The target is the addiction module toxin RelE from Paenibacillus.

Target sequence: MQRIFIMTAQFDKKFASLDLYDTDLKALQNDLLTSPSKGDVIQGTGGLRKLRYAREGRGKSGDARILYLDMPSQSKIILIAVFGKNEQSNLTQQEKNILKSLVAQLKSIYL

Starting minibinder: MLVRLTQTLAGKTFAWEFDTDGDIFASLRRQARDIVEAIKDEQPPEYPFLKRLAEGEAPPEDIVYFLLPLMRANARQ

Here is the predicted structure of the unmutated complex.
Amino acid sequence: MQRIFIMTAQFDKKFASLDLYDTDLKALQNDLLTSPSKGDVIQGTGGLRKLRYAREGRGKSGDARILYLDMPSQSKIILIAVFGKNEQSNLTQQEKNILKSLVAQLKSIYL
Amino acid sequence: MLVRLTQTLAGKTFAWEFDTDGDIFASLRRQARDIVEAIKDEQPPEYPFLKRLAEGEAPPEDIVYFLLPLMRANARQ
Repeated sequence: MQRIFIMTAQFDKKFASLDLYDTDLKALQNDLLTSPSKGDVIQGTGGLRKLRYAREGRGKSGDARILYLDMPSQSKIILIAVFGKNEQSNLTQQEKNILKSLVAQLKSIYL
Repeated sequence: MLVRLTQTLAGKTFAWEFDTDGDIFASLRRQARDIVEAIKDEQPPEYPFLKRLAEGEAPPEDIVYFLLPLMRANARQ
């Protein structure tokens, strides 16, 4: 099984700002390749999922929430956003409604 | 649904407005052209991305990533 990961420069920048290294990104990608549906579906968003990533080992270093979209028919996973442990990662109903339309339009571009 | 999100750039307040029933990305690209013209002398930290958006050079996932924090900031007001 394979997926092409779509990540923006802004995602990479935010990921690094949370003290997450290339080894963390590779671990996240491997988790998603093994189980693309591991993250919980966020109802009302057209299929966005939220996954907690935590670096294994001592301490709480390297903890984040990842918002992503799995597109199995196109063999793609889009890493949409990353939130640190001190950031609110839950979406309001208004945010979900807007994202549903954005996600639908994003999917139509990649079909 | 009509959506209005405000953003402060170079000390000025701008509004992003779009209809979720229309082409959101095209609407944002058009609005970015006007905003970029209005802030081109100040070139705040957001200017490089907004210029790419205005030029049609921002991939749609970058546009979603750009909008999410604006939506979050406006929802908390």

All structures and binding effects described here were predicted by computation, and none is an experimental finding.

Step 1 made the swaps T20->S + E61->S in the starting binder. Loop residue T20 had rested on target S101, while E61, in the third helix, had packed against target I6 and T8 and hydrogen-bonded to Y110. The variant scored far below the baseline, the best design so far, and was dropped. It could not be placed reliably on the target. Serine is probably too short to reach Y110, though T20->S may share the blame.

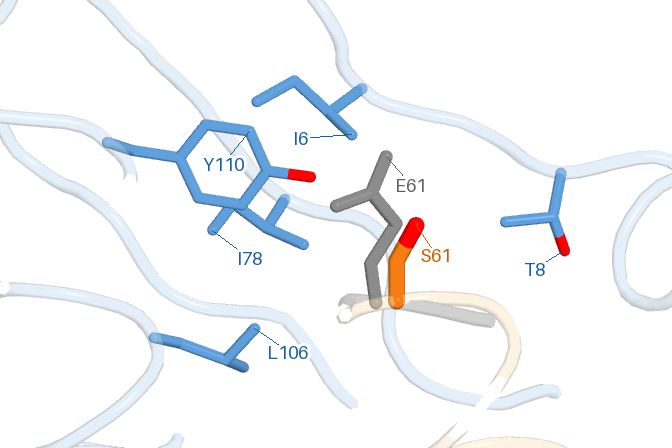
E61->S near target I6, T8 and Y110, with the old side chain gray, the new one orange and target residues blue. These views use one predicted model apiece and draw its polar contacts as dashes; the description keeps to bonds found in a majority of the models.

Step 2 tried D23->H + Y65->L. Loop residue D23 had grazed target Q105, and Y65, in the third helix, had packed on target Q10, F11, I80 and A81 and hydrogen-bonded to the Q10 backbone. Predicted affinity was about unchanged, and the baseline stayed. H23 remained peripheral, L65 lay against target T8 and I80, and binder E61 shifted from T8 to I78. Hydrophobic packing may have compensated for the lost bond.

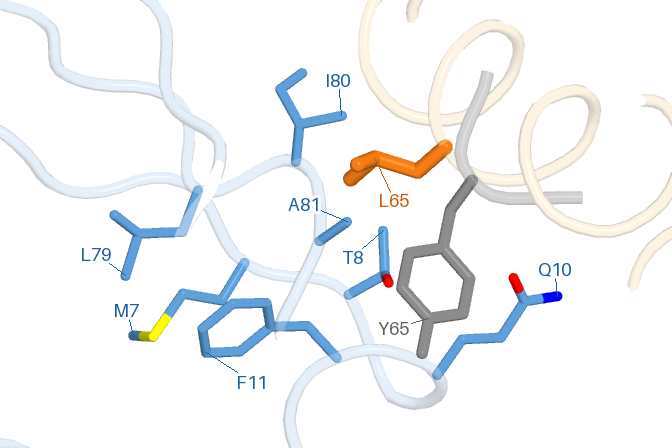
Y65->L beside target T8, Q10, F11 and I80.

Step 3 returned to those positions with D23->L + Y65->R, again replacing a light touch on target Q105 and the tyrosine's contacts around Q10 and I80. Predicted affinity fell sharply, and neither swap was kept. No dependable pose emerged. Arginine's charge may be ill suited to the partly hydrophobic patch that had accepted leucine.

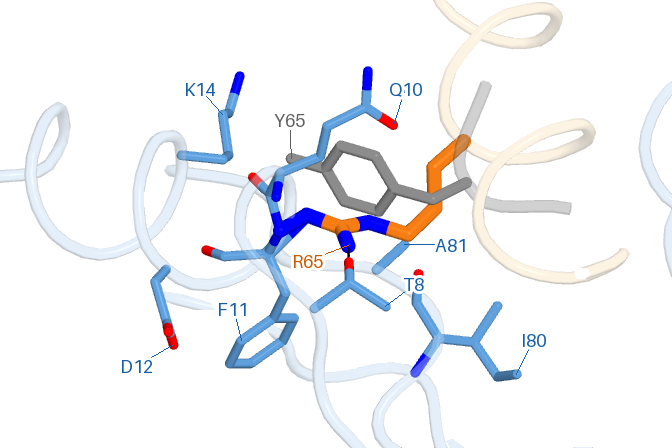
Y65->R near target Q10, F11, K14 and I80.

Step 4 combined P60->L + Y65->F, both in the third helix. P60 had sat on target L106 and I109, and Y65 held its bond to the target Q10 backbone. The pair scored far below the baseline and was discarded, with its binding mode uncertain. Phenylalanine lacks the hydroxyl, but so did the tolerated leucine, so crowding or altered helix geometry at position 60 is also plausible.

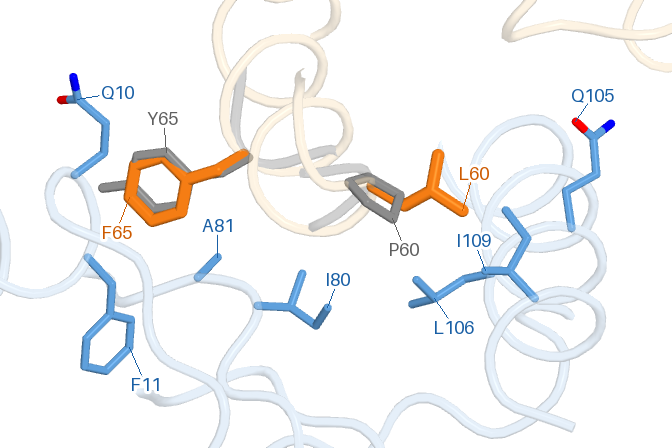
Y65->F and P60->L with target Q10, I80, L106 and I109.

In step 5 the swaps were F25->Y + L68->N. F25, in the first helix, had covered target L102, Q105 and I109, while L68, in the third, had brushed target L67, A81, F83, L91 and L99. A large fall in predicted affinity ruled the variant out. Y25 kept its packing and added a hydrogen bond to the L102 backbone, and N68 skimmed I80, A81 and L99. Putting polar groups in greasy surroundings probably cost more than the bond repaid.

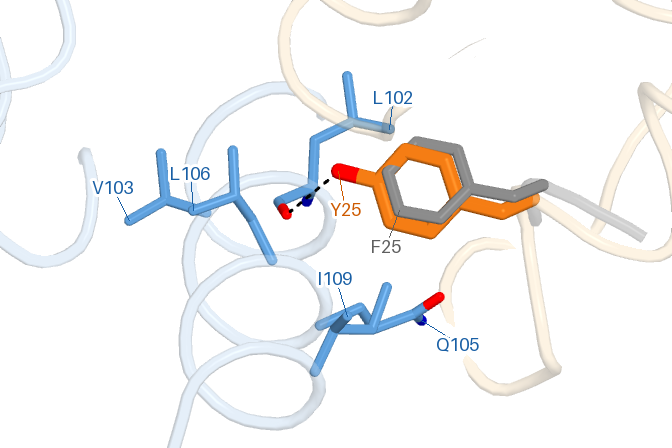
F25->Y against target L102, Q105 and I109.

Step 6 introduced L67->I + R76->Y in the third helix, where L67 had touched target L102 and R76 had no lasting partner. The result scored level with the baseline and was not adopted. I67 still met L102, and Y76 only grazed target Q88. Binder F25 gained L106 and E61 gained I78, while Y65 lost F11 and its Q10 bond, so the changes may have cancelled.

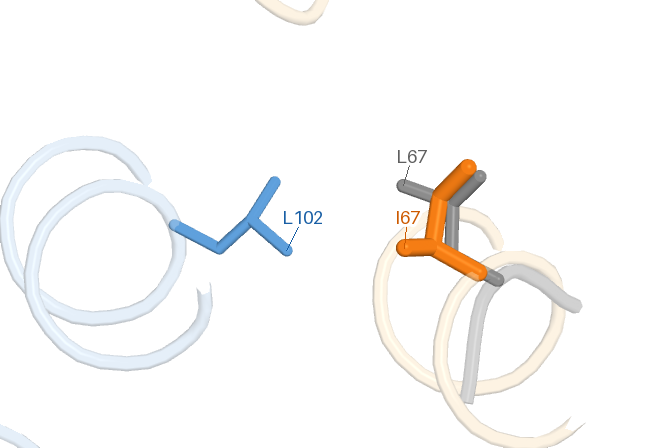
L67->I next to target L102.

Step 7 made V64->I + F66->Y in the same helix. V64 had only just reached target I80, L99 and L102, and F66 made no regular contact. Predicted affinity rose, and both swaps entered the baseline. I64 now packed on target L102 and L106, while Y66 stayed off the interface. Binder E61 gained I78 and Y65 lost F11. Isoleucine's extra carbon plausibly filled a hydrophobic gap, although the swaps were not tested separately.

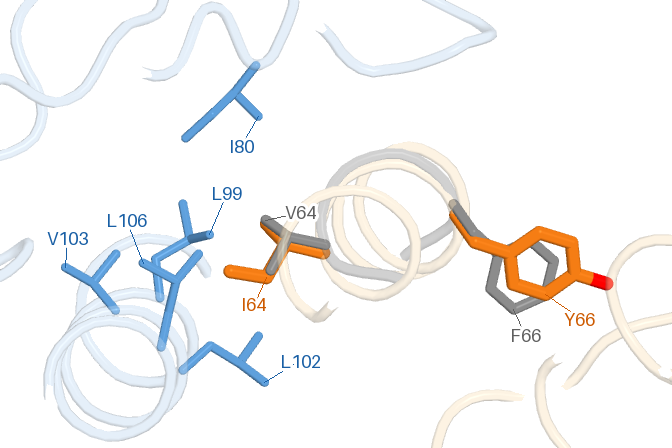
V64->I and F66->Y, with target I80, L99, L102 and L106.

Step 8 tested W16->F + S27->A, in the second strand and first helix, at positions without steady target contacts. The variant scored about the same as the baseline, which was retained. Neither new residue engaged the target, consistent with the lack of effect.

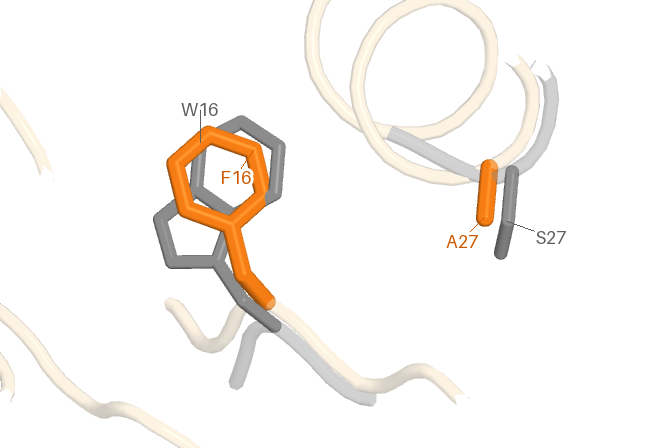
W16->F and S27->A, with no target residue near enough to draw.

Step 9 paired V3->Y + I24->N. V3, in the first strand, had rested on target I98. I24, in the first helix, had packed on target S101, L102 and Q105, with its backbone bonded to Q105. Predicted affinity dropped steeply, and the pair was set aside. Y3 spread over Q94, N97 and I98 and bonded to N97. N24 kept L102 and the backbone bond and added a bond to S101, but binder L67 lost L102. The added polar contacts apparently could not replace close hydrophobic packing.

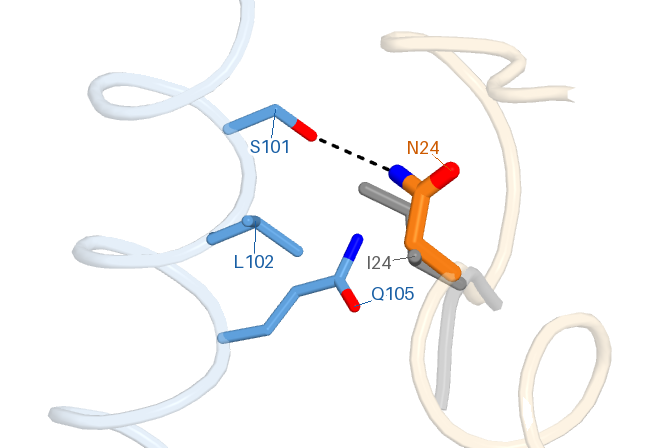
I24->N beside target S101, L102 and Q105.

Step 10 was L67->R + R72->K, in the third helix. L67 had leaned on target L102, while R72 had packed on target Q88, bonded to the Q88 and N90 backbones, and held E95 by a salt bridge and a backbone hydrogen bond. This scored far below the baseline and was dropped, with no trustworthy pose. A charge beside L102 could be costly, and lysine offers fewer hydrogen-bonding directions than arginine.

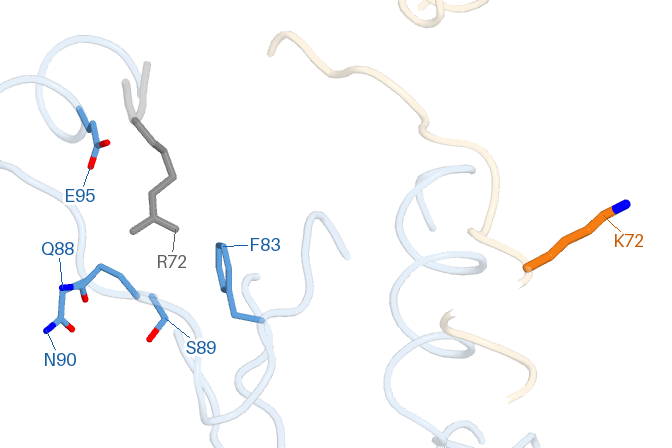
R72->K laid onto the earlier design's pose, near target Q88, N90 and E95.

Step 11 applied D23->N + F25->I, where D23 had lightly met target Q105 and F25 had spanned L102, Q105 and I109. Predicted affinity fell a long way, leaving the baseline in place. N23 stayed marginal. I25 packed on Q105 and bonded to it through its backbone, but no longer reached L102 or I109, which suggests that the ring's reach mattered.

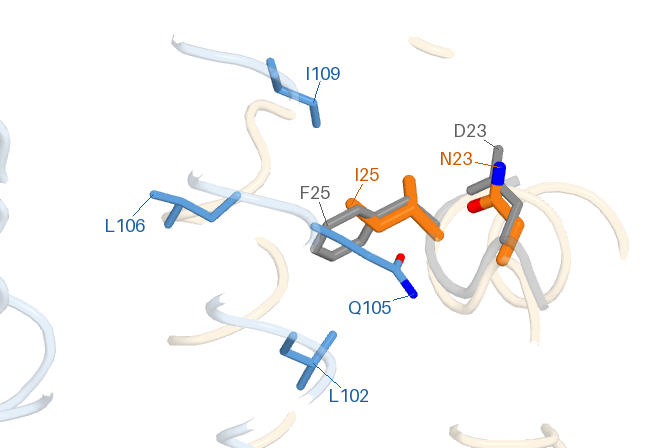
F25->I and D23->N near target L102, Q105 and I109.

Step 12 used F25->L + E61->D. F25 had covered the same target patch, and E61 had packed on target I6, T8, I78 and Y110 while bonding to Y110. The variant scored far below the baseline and was rejected. Its placement was unreliable, but both side chains were shorter and either may have fallen short of its partners.

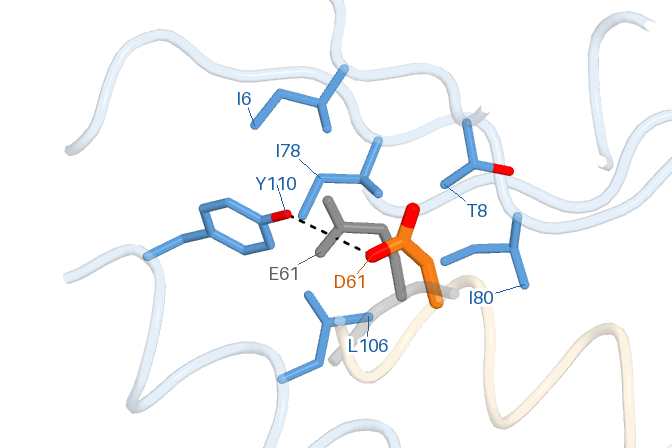
E61->D near target I6, T8, I78 and Y110.

Step 13 brought G22->K + L67->A. The backbone of loop residue G22 had bonded to target Q105, and L67 had contacted target L102. Predicted affinity fell, and the swaps were not kept. K22 preserved the backbone bond, whereas A67 lost touch with the target. The missing packing is a likely cause, though losing glycine could also strain the loop.

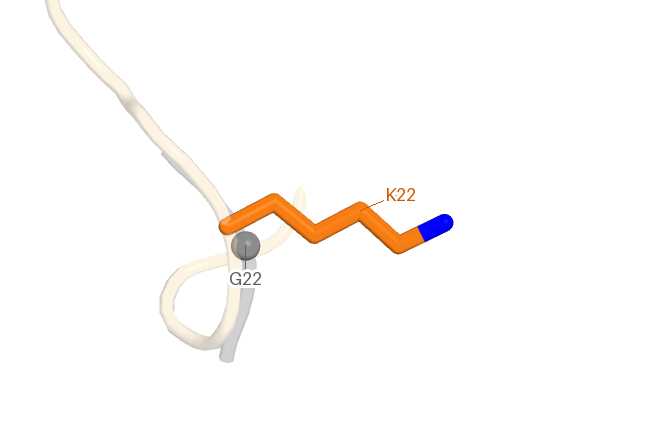
G22->K, with no target residue within drawing range.

Step 14 made W16->F + P69->Q, in the second strand and third helix, where neither old residue had a steady target partner. The variant scored above the baseline and replaced it. Both new residues stayed off the interface, while binder M71 gained packing on target E95 and R72 lost packing on Q88. These contacts do not readily explain the rise. Since W16->F had been part of a neutral pair in step 8, removing a helix-disrupting proline is the likelier reason, but it was not isolated.

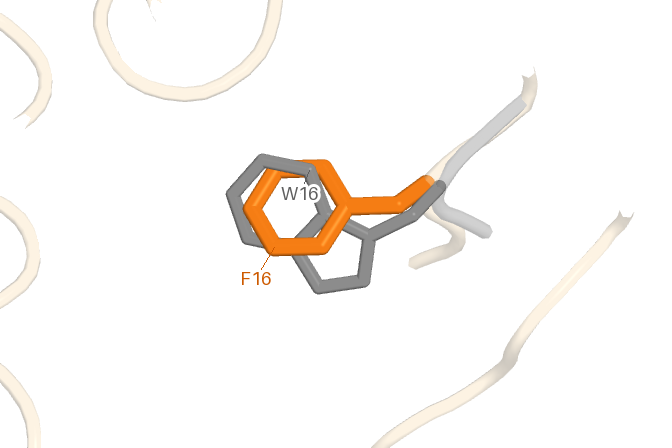
W16->F, with no target residue close enough to show.

Step 15 tried Y65->F + R72->N. Y65 had packed on target T8, Q10 and A81, and R72 had bonded to the target Q88 backbone and formed a salt bridge with E95. Predicted affinity fell heavily, so the baseline stood. F65 added contacts with K14, I80 and F83, but N72 made only a bond to the S89 backbone, and binder M1 lost I98. The lost salt bridge is a natural suspect, although F65 had also appeared in the poorly scoring step 4.

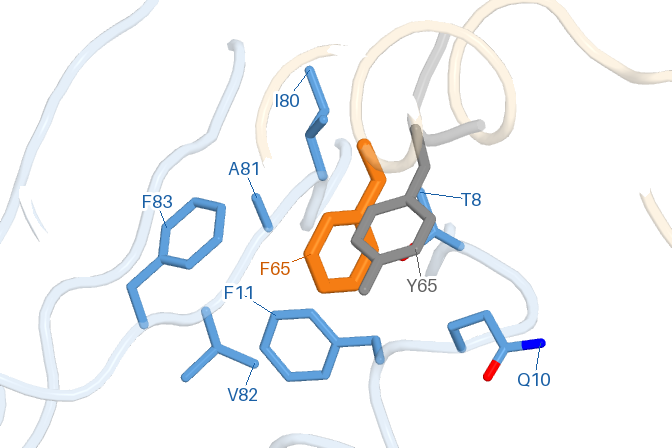
Y65->F among target T8, Q10, I80, A81 and F83.

Step 16 combined G22->T + E61->M. G22 had supplied its backbone bond to target Q105, and E61 had packed on target I6, T8 and I78 and bonded to Y110. The pair scored far below the baseline and was discarded. T22 kept its bond. M61 kept the packing and added L106 but lost the Y110 bond, and binder D62 lost a bond to the target A9 backbone. Packing apparently could not stand in for the carboxylate, though a branched residue in the loop may also have hurt.

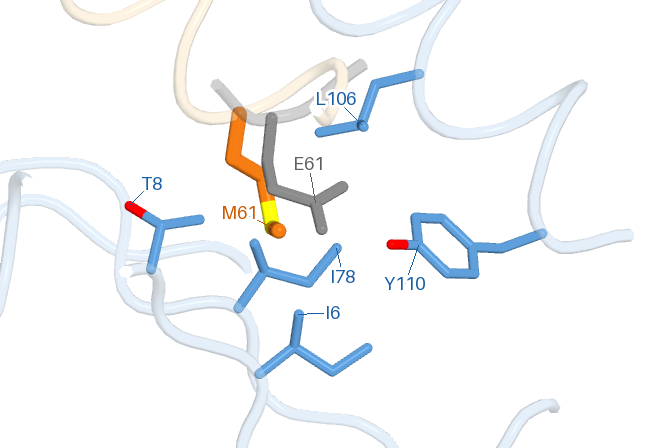
E61->M near target I6, T8, I78, L106 and Y110.

The best design came from step 14. It carried W16->F + V64->I + F66->Y + P69->Q, and its predicted affinity was far above that of the start, with a confidently modelled interface.

Final sequence: MLVRLTQTLAGKTFAFEFDTDGDIFASLRRQARDIVEAIKDEQPPEYPFLKRLAEGEAPPEDIIYYLLQLMRANARQ

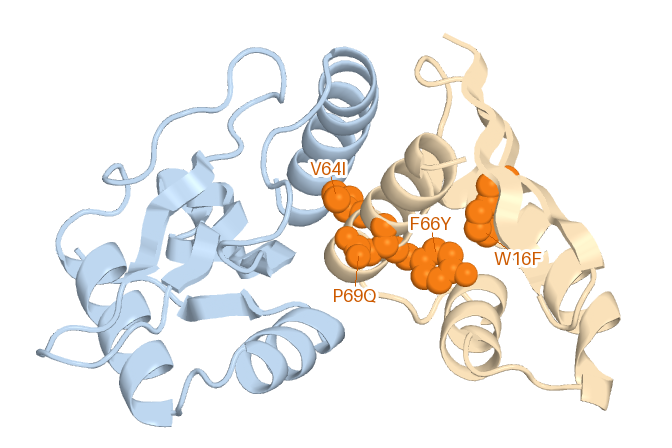
The final complex, with the target pale blue, the binder pale orange and the changed side chains as orange spheres.

The predictions favor hydrophobic cover along the target helix bearing I98, L99, L102, L106 and I109. Binder M1, V3, F18 and M71 gathered on I98, while I24, F25, P60, I64 and L67 covered the stretch from L102 to I109. The preferred side chains were phenylalanine at 25, isoleucine at 24 and 64, and leucine or isoleucine at 67.

Around that patch, the models favor glutamate at binder position 61 for target Y110, arginine at 72 for target E95 and the Q88 loop, and glycine at 22, whose backbone met target Q105. Position 65 accepted tyrosine or leucine, and glutamine at 69 accompanied a gain over proline. The predictions argue against shortening 25, 61, 67 or 72, or putting polar or charged groups on the hydrophobic face, even when they add hydrogen bonds. Because every swap was tested with a partner, these preferences for single positions remain inferences.